The target is the bacterial RNA-binding protein Hfq: MQDPFLNTLRREKVPVTVFLVNGIKLQGVITSFDNYCLLLKNSVTQLVFKHAISTVMPSRNIHTGDEHHRDERPAPRSESSAPKDKE

The starting nanobody, numbered sequentially along its chain, is: QVQLVETGGGLVQTGGSLRLSCKASGRTSIIAVTGWFRQAPGKERDFVAKIIWPLDSTTYADSVKGRFTISRDNASNMVYLLMNNLKPEDTAVYYCAASVVARIDGVRPSDFQYWGQGTQVTVSS

The two are predicted to dock like this:
């Protein structure tokens, strides 16, 4: 998980879908994160370890603010590599 | 896929103590919360305690505060419930439960994904 990417999602309150390696899907806004964990809020607050996350998919294009990017398209990571524990 | 196994249940007199243990195996590195529930005959599973990684934030049901302590051993994938000053109303089957998602305010069985088989605790008067 890249800190600039996550920080932009948190700062701009971008709705995200978080896919977990065990096949669970969560939706909400990232409110906080550190090196190990991420807090996701919708009607409730949920904590997951970063290493339990397969993909964070933003609901819209984002700009990281690192360079002169106009938009950074959220190219989903290859979802075909979704965790194999979805039996 | 996570398996949980409880041990440490048994018969104890009022005022006594027991320590329950929950051993997790399988894909345990992604578990964010482990807790204990209990179920008396004819009743629903009631929340007892939980501990959330990595800060070891603990939550207890009001009926057990000050008497029960949940803890974990970092090295062994063990979670413990130390039960002191036991009362007959503590008699129940105790279940270990765990989840990859730790709902911060979650104290209902539906907030937990994985469950052990249960261990009987009987407190005689």
């Amino acid at each position: 998980m890249q800190d600039p990417f996550l920080n932009t999602l948190r700062r701009e309150k971008v709705p995200v879908t978080v896919f977990l390696v065990n096949g669970i899907k969560l939706q909400g806004v990232i409110t906080s994160f550190d090196n190990y964990c991420l807090l996701l809020k919708n009607s409730v607050t949920q904590l997951v370890f970063k290493h339990a996350i397969s993909t964070v998919m933003p609901s819209r294009n984002i700009h990281t603010g690192d360079e002169h990017h106009r938009d950074e398209r959220p190219a989903p990571r290859s979802e075909s590599s979704a965790p194999k524990d979805k039996e | 896929q996570v398996q949980l196994v409880e041990t440490g249940g048994g018969l104890v007199q009022t005022g006594g103590s027991l320590r329950l243990s929950c051993k997790a195996s399988g894909r345990t590195s992604i578990i964010a919360v482990t807790g204990w529930f209990r179920q008396a005959p004819g009743k629903e599973r009631d929340f007892v305690a939980k501990i959330i990684w990595p800060l070891d934030s603990t939550t207890y049901a009001d009926s057990v505060k000050g008497r029960f302590t949940i803890s974990r051993d970092n090295a062994s994938n063990m979670v413990y419930l130390l039960m002191n000053n036991l009362k007959p109303e503590d008699t129940a089957v105790y279940y270990c439960a765990a989840s990859v998602v730790a709902r911060i305010d979650g104290v209902r069985p539906s907030d937990f994904q994985y469950w052990g088989q249960g261990t009987q605790v009987t407190v005689s008067s």

Every structure here is computed rather than measured, and so is every verdict on binding, which rests on how the modelled interface is rated.

## Round 1: Positions 53 and 100

We change the nanobody's tryptophan 53 to phenylalanine and valine 100 to leucine, and predicted affinity is higher. In CDR2, Phe53 rests against Hfq's Phe49, as the tryptophan did. In CDR3, Val100 only grazes the target, whereas the longer leucine settles against Hfq's Leu20, Asn22 and Ala52. The binder's Tyr114 and Asp105 also gain hydrogen bonds, though its Ile30 and Pro54 give up some packing. Better filling at position 100 is a plausible cause, but the substitutions arrive together. Both enter the working design.

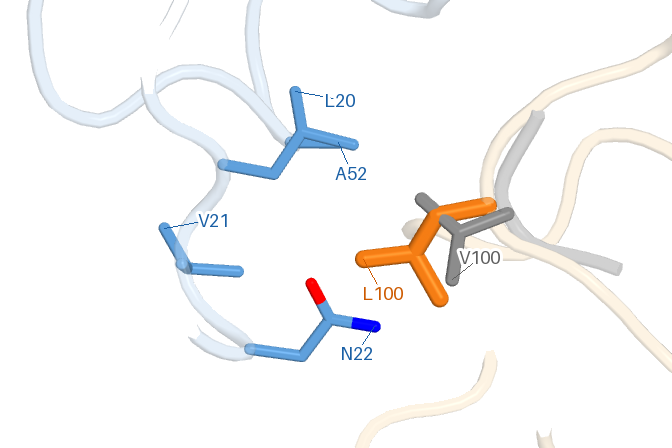
Valine 100 to leucine near Hfq's Leu20, Val21, Asn22 and Ala52, with the old side chain gray, the new one orange and target residues blue. Only one of the repeated predictions is pictured each time, with dashes for its possible hydrogen bonds; the text counts only contacts that most of the models share.

## Round 2: Positions 30 and 103

Next come isoleucine 30 to leucine and arginine 103 to isoleucine. The pair comes out ahead in the prediction, and we keep both. Leu30, in CDR1, lies against Hfq's helical His51 and Ala52, and Ile103 against its Val44, just as their predecessors did. A nonpolar side chain may suit that valine better than a charged one. Elsewhere, the binder's Gln113 gains a hydrogen bond to Hfq's Asn22, while Asp105 loses its contacts and Leu100 leaves Hfq's Leu20. These mixed changes offer no clear explanation.

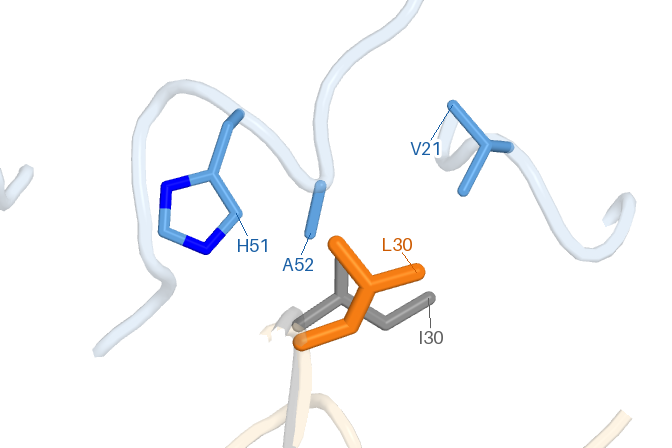
Isoleucine 30 to leucine, beside Hfq's Val21, His51 and Ala52.

## Round 3: Positions 30 and 104

With leucine 30 to tyrosine and isoleucine 104 to valine, predicted affinity is about the same. The tyrosine reaches Hfq's Val21 as well as His51 and Ala52. Val104 retains the packing and backbone hydrogen bond with Hfq's Thr45, which makes sense, since that bond involves no side-chain atoms. The added contact brings no net benefit, and the working design stands.

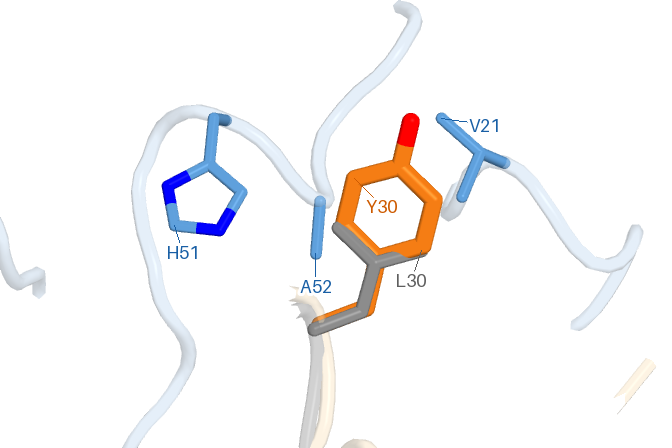
Leucine 30 to tyrosine, with Hfq's Val21, His51 and Ala52.

## Round 4: Positions 27, 32, 102 and 103

Now we take arginine 27 to phenylalanine, alanine 32 to serine, alanine 102 to isoleucine and isoleucine 103 to valine. The variant is predicted to bind far worse. In CDR3, Ile102 keeps the backbone bond to Hfq's Leu47 and adds packing there, and Val103 still meets Hfq's Val44.

The visible losses lie in the other loops. Position 27 gives up its faint touch on the target's Val21, Ser32 and Phe53 slip from its Phe49, and Leu30 leaves its Ala52. A polar serine may suit that aromatic ring poorly, or the bulkier residue 102 may shift the fit. We keep none of these substitutions.

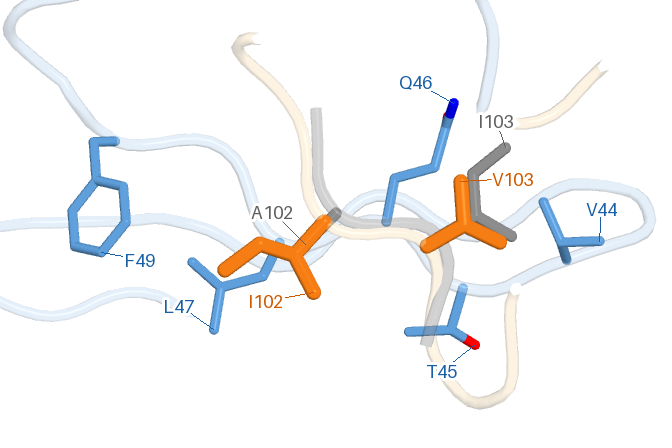
Alanine 102 to isoleucine and isoleucine 103 to valine, along Hfq's Val44 to Leu47 and Phe49.

## Round 5: Positions 100 and 102

Leucine 100 to methionine, together with alanine 102 to glutamine, falls far behind in the prediction. In the working design, Leu100 leans on Hfq's Asn22 and Ala102 pairs its backbone with Hfq's Leu47. The variant cannot be placed reliably, so we have no new contacts to read. A long glutamine might crowd the backbone pairing, but methionine could also contribute. Both are dropped.

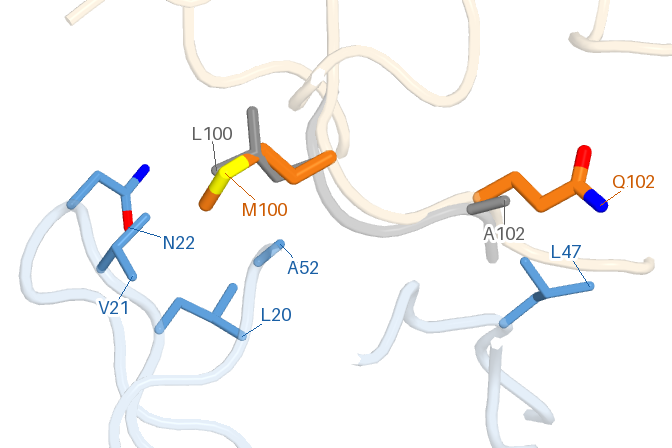
Leucine 100 to methionine and alanine 102 to glutamine, near Hfq's Leu20, Val21, Asn22, Leu47 and Ala52.

## Round 6: Positions 32 and 114

When we change alanine 32 to methionine and tyrosine 114 to valine, predicted affinity is far lower. The modelled complex is too uncertain to interpret. Ala32 normally sits against Hfq's Phe49, where methionine may not fit, and valine has no side-chain group to replace Tyr114's hydrogen bond to Hfq's Asn22. Either could matter, and neither is retained.

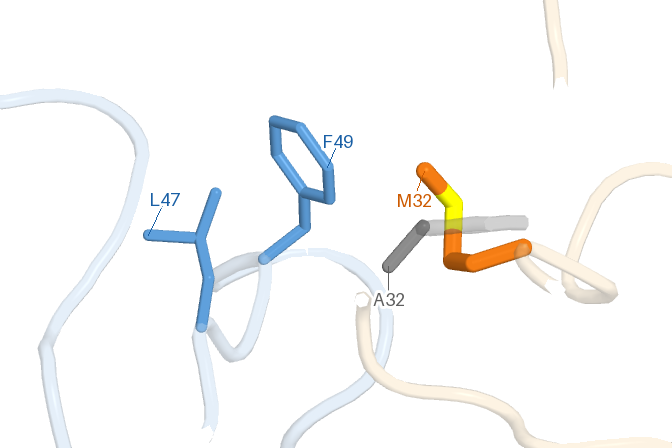
Alanine 32 to methionine, next to Hfq's Leu47 and Phe49.

## Round 7: Positions 30, 54, 100 and 103

This round combines leucine 30 to serine, proline 54 to alanine, leucine 100 to phenylalanine and isoleucine 103 to threonine. The combination is predicted to bind better and becomes the working design.

Phe100 spreads its ring across Hfq's Val21 and Asn22, where leucine reached only Asn22. Thr103 still packs against Hfq's Val44, and now also touches and hydrogen-bonds to its Gln46. Threonine's methyl and hydroxyl seem well matched to this mix of nonpolar and polar neighbours.

In CDR2, Ala54 trades the target's Cys37 for Leu47 while keeping Phe49. The binder's Leu55 joins it on Leu47, and Phe53 leaves Phe49. The smaller Ser30 packs only against Hfq's Ala52. We cannot assign the gain to any single substitution.

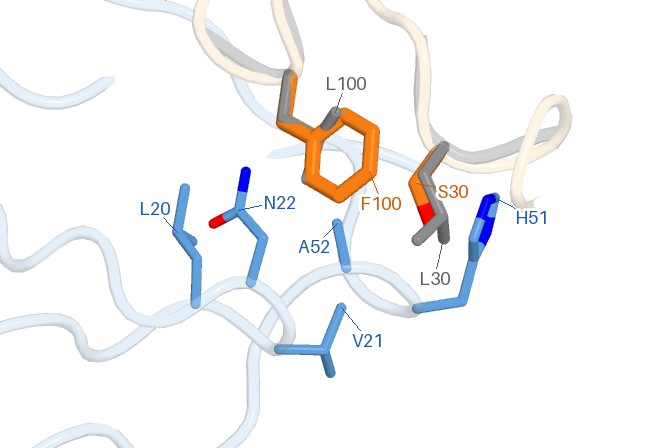
Leucine 100 to phenylalanine and leucine 30 to serine, among Hfq's Leu20, Val21, Asn22, His51 and Ala52.

## Round 8: Positions 54 and 101

We try alanine 54 to leucine with valine 101 to isoleucine, and predicted affinity is lower. Leu54 keeps Hfq's Phe49 but moves from Leu47 back to Cys37. Ile101 retains valine's contacts with Hfq's Leu26, Gln46 and Val48 and adds Leu20. Extra hydrophobic bulk evidently need not help, perhaps because one of these sites is already full. Both substitutions are set aside.

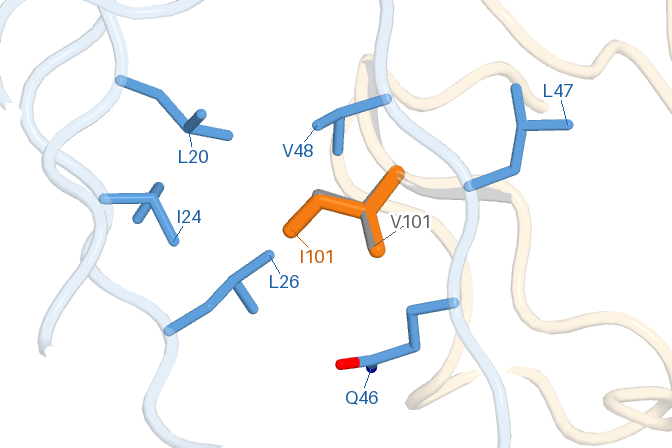
Valine 101 to isoleucine, amid Hfq's Leu20, Ile24, Leu26, Gln46, Leu47 and Val48.

## Round 9: Positions 29 and 101

Serine 29 to isoleucine and valine 101 to proline put the design far behind in the prediction. No dependable binding geometry emerges. In the working design, Ser29 makes a backbone hydrogen bond to Hfq's His51, and Val101 nestles against its Leu26, Gln46 and Val48. Proline restricts the backbone and lacks an amide hydrogen, so it may distort CDR3 right beside the pairing with the target's strand. We discard the pair.

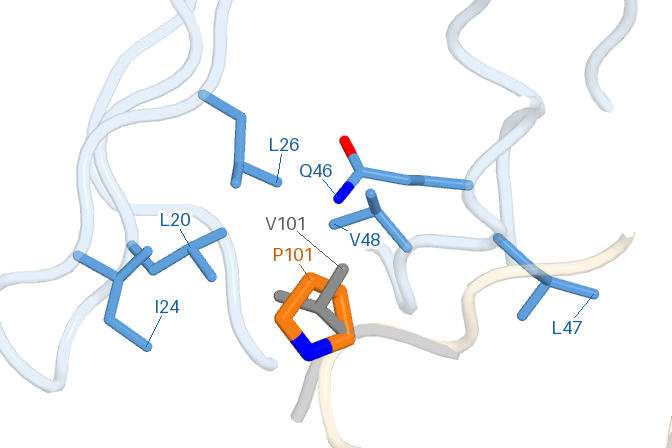
Valine 101 to proline, with Hfq's Leu20, Ile24, Leu26, Gln46, Leu47 and Val48.

## Round 10: Positions 30 and 101

Here we pair serine 30 to phenylalanine with valine 101 to isoleucine. The prediction comes out roughly level, so the working design stays. Phe30 adds Hfq's Val21 and His51 to its Ala52 contact, and Ile101 again reaches Hfq's Leu20. However, the binder's Phe100 loses Val21, and Gln113 loses its bond to Hfq's Asn22, so gains and losses may cancel. Since isoleucine is tolerated here, Leu54 becomes the likelier cause of the drop in round 8.

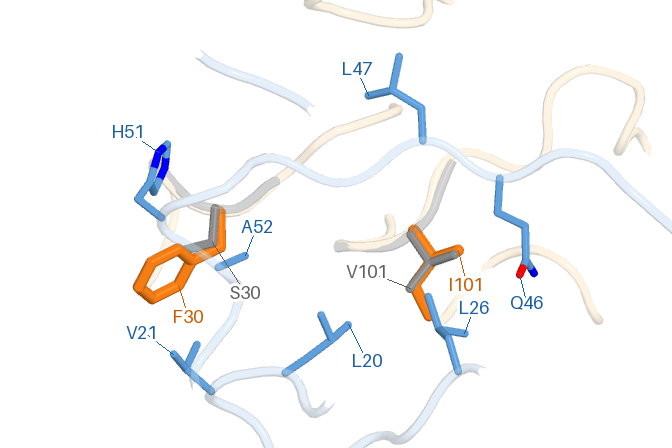
Valine 101 to isoleucine and serine 30 to phenylalanine, near Hfq's Leu20, Val21, Leu26, Gln46, Leu47, His51 and Ala52.

## Round 11: Positions 27 and 102

After arginine 27 to leucine and alanine 102 to asparagine, the nanobody is predicted to bind much worse. By now Arg27 both packs against Hfq's Val21 and hydrogen-bonds to its backbone, whereas leucine only brushes it. Asn102 preserves the backbone bond to Hfq's Leu47, but neighbouring Thr103 loses its hold on Hfq's Gln46, and Ala32 comes off Hfq's Phe49. The missing arginine and a disturbed CDR3 could both contribute. Neither substitution goes forward.

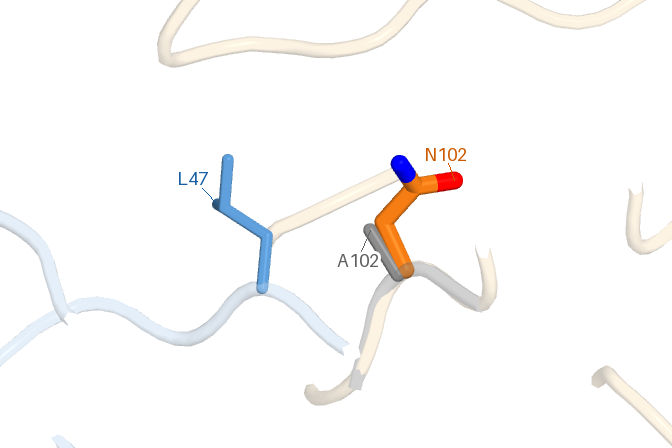
Alanine 102 to asparagine, opposite Hfq's Leu47.

## Round 12: Positions 102 and 114

For alanine 102 to glycine with tyrosine 114 to leucine, predicted affinity is much lower. The binder's placement is now uncertain. Glycine could in principle still bond to Hfq's Leu47, but its flexibility may loosen the strand pairing. Leucine, meanwhile, cannot supply tyrosine's hydrogen bond to Hfq's Asn22. The working design is unchanged.

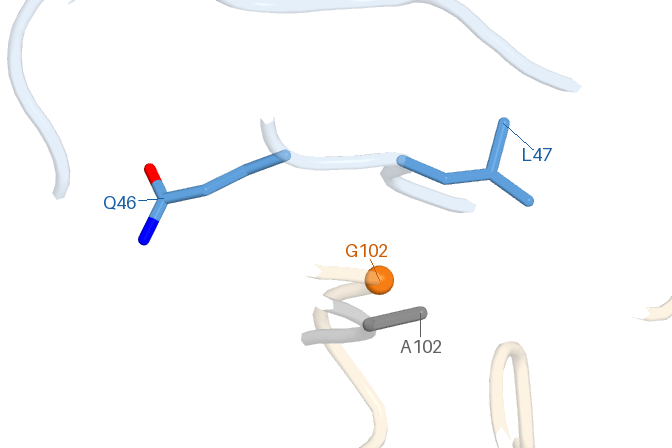
Alanine 102 to glycine, by Hfq's Gln46 and Leu47.

## Round 13: Positions 32 and 102

We take alanine 32 to methionine and alanine 102 to serine, and the variant comes out far behind in the prediction. Again there is no trustworthy complex to inspect. The original alanines meet Hfq's Phe49 and Leu47 respectively, close together on the same strand. Met32 also appeared in round 6, which makes crowding a reasonable suspicion, though it does not clear the serine. Both alanines stay.

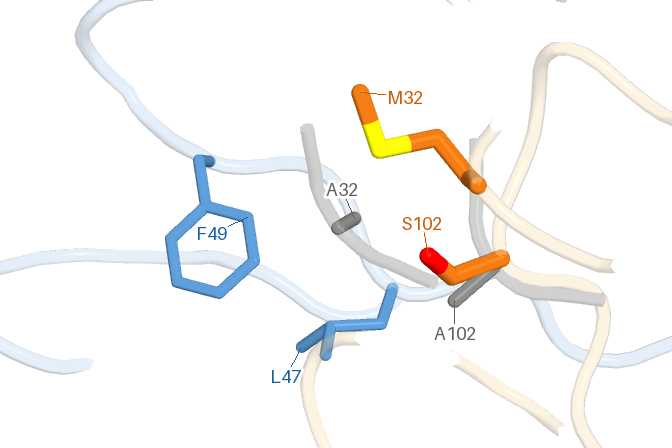
Alanine 102 to serine and alanine 32 to methionine, facing Hfq's Leu47 and Phe49.

## Round 14: Positions 30, 32, 102 and 114

The substitutions are serine 30 to aspartate, alanine 32 to glycine, alanine 102 to leucine and tyrosine 114 to aspartate. Predicted affinity is far lower, and we retain none. With no credible docking, we can reason only from the old contacts. Glycine removes the methyl that meets Hfq's Phe49, leucine adds bulk opposite its Leu47, and the aspartates bring charge toward its Ala52 and Asn22. These effects cannot be separated.

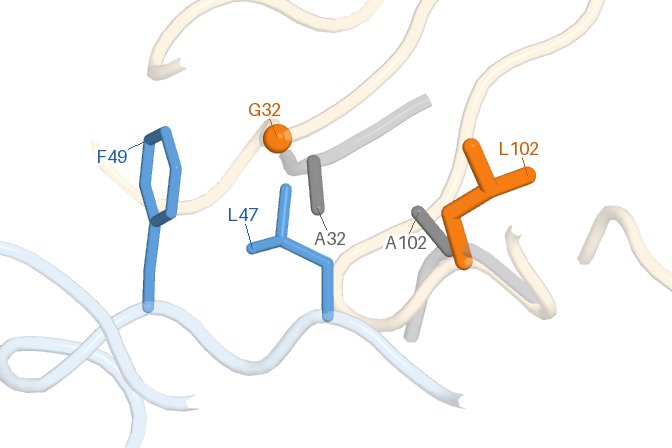
Alanine 102 to leucine and alanine 32 to glycine, alongside Hfq's Leu47 and Phe49.

## Round 15: Positions 27, 100, 101 and 103

We change arginine 27 to phenylalanine, phenylalanine 100 to tyrosine, valine 101 to isoleucine and threonine 103 to alanine. This set is predicted to bind far worse and is left behind. Its position on Hfq is unresolved. The substitutions remove the side chains that hydrogen-bond to Hfq's Val21 and Gln46, and add a hydroxyl to the ring lying against Val21 and Asn22. Ile101 was tolerated in round 10, so suspicion falls mainly on the others.

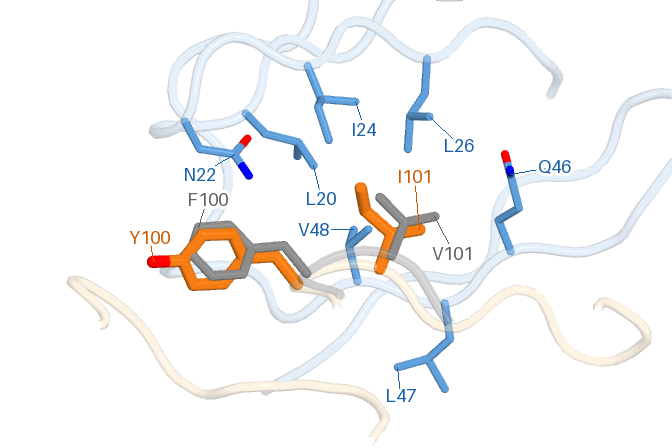
Valine 101 to isoleucine and phenylalanine 100 to tyrosine, laid onto the earlier design's pose, with Hfq's Leu20, Asn22, Ile24, Leu26, Gln46, Leu47 and Val48.

## Round 16: Positions 29 and 30

Serine 29 to isoleucine with serine 30 to glycine leaves predicted affinity essentially unchanged. Ile29 keeps the backbone bond to Hfq's His51 and adds packing there, while Gly30 only skims the target. The binder's Phe53 regains Hfq's Phe49 and Val101 picks up Ile24, but Phe100 loses the target's Val21 and Thr103 its Gln46. We do not adopt the pair, although tolerance of Ile29 points to proline as the likelier problem in round 9.

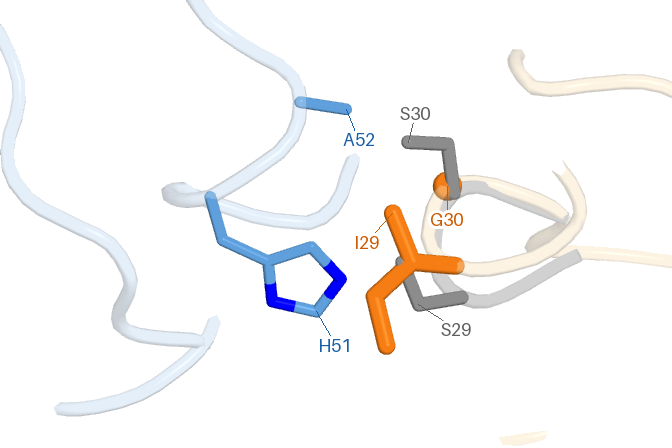
Serine 30 to glycine and serine 29 to isoleucine near Hfq's His51 and Ala52, with the old binder laid onto the new pose.

## What Hfq asks of a binder

The best design overall comes from round 7. It carries Ser30, Phe53, Ala54, Phe100 and Thr103, has a confidently modelled interface, and is predicted to bind far better than the starting nanobody.

Its sequence is: QVQLVETGGGLVQTGGSLRLSCKASGRTSSIAVTGWFRQAPGKERDFVAKIIFALDSTTYADSVKGRFTISRDNASNMVYLLMNNLKPEDTAVYYCAASFVATIDGVRPSDFQYWGQGTQVTVSS

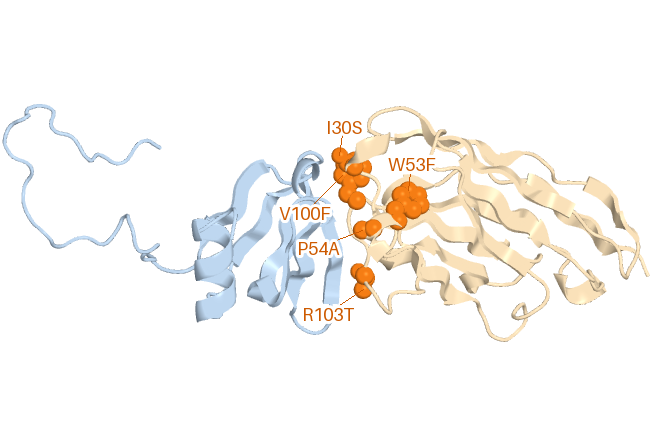
The whole final complex, with Hfq pale blue, the binder pale orange and side chains that differ from the start as orange spheres.

The predictions favor a CDR3 that runs along Hfq's strand, with the backbones of binder residues 102 and 104 bonded to the target's Leu47 and Thr45. Around that pairing, they favor a large hydrophobic residue at 100 against Hfq's Val21 and Asn22, valine or isoleucine at 101 against its Leu26 and Val48, and threonine at 103 between its Val44 and Gln46. Small alanines suit positions 32 and 54, beside the target's Phe49. Hydrogen bonds complete the interface, from the binder's Arg27 to Hfq's Val21, and from Gln113 and Tyr114 to Hfq's Asn22.

Positions 29 and 30 appear more forgiving, and extra packing there brings no net predicted gain in these variants. The predictions argue against proline at 101, probably against leucine at 54, and against replacing the binder's Arg27, Ala32, Ala102 or Tyr114. Every variant that alters one of those last residues falls far behind, although always with other substitutions present, so the importance of each remains an inference.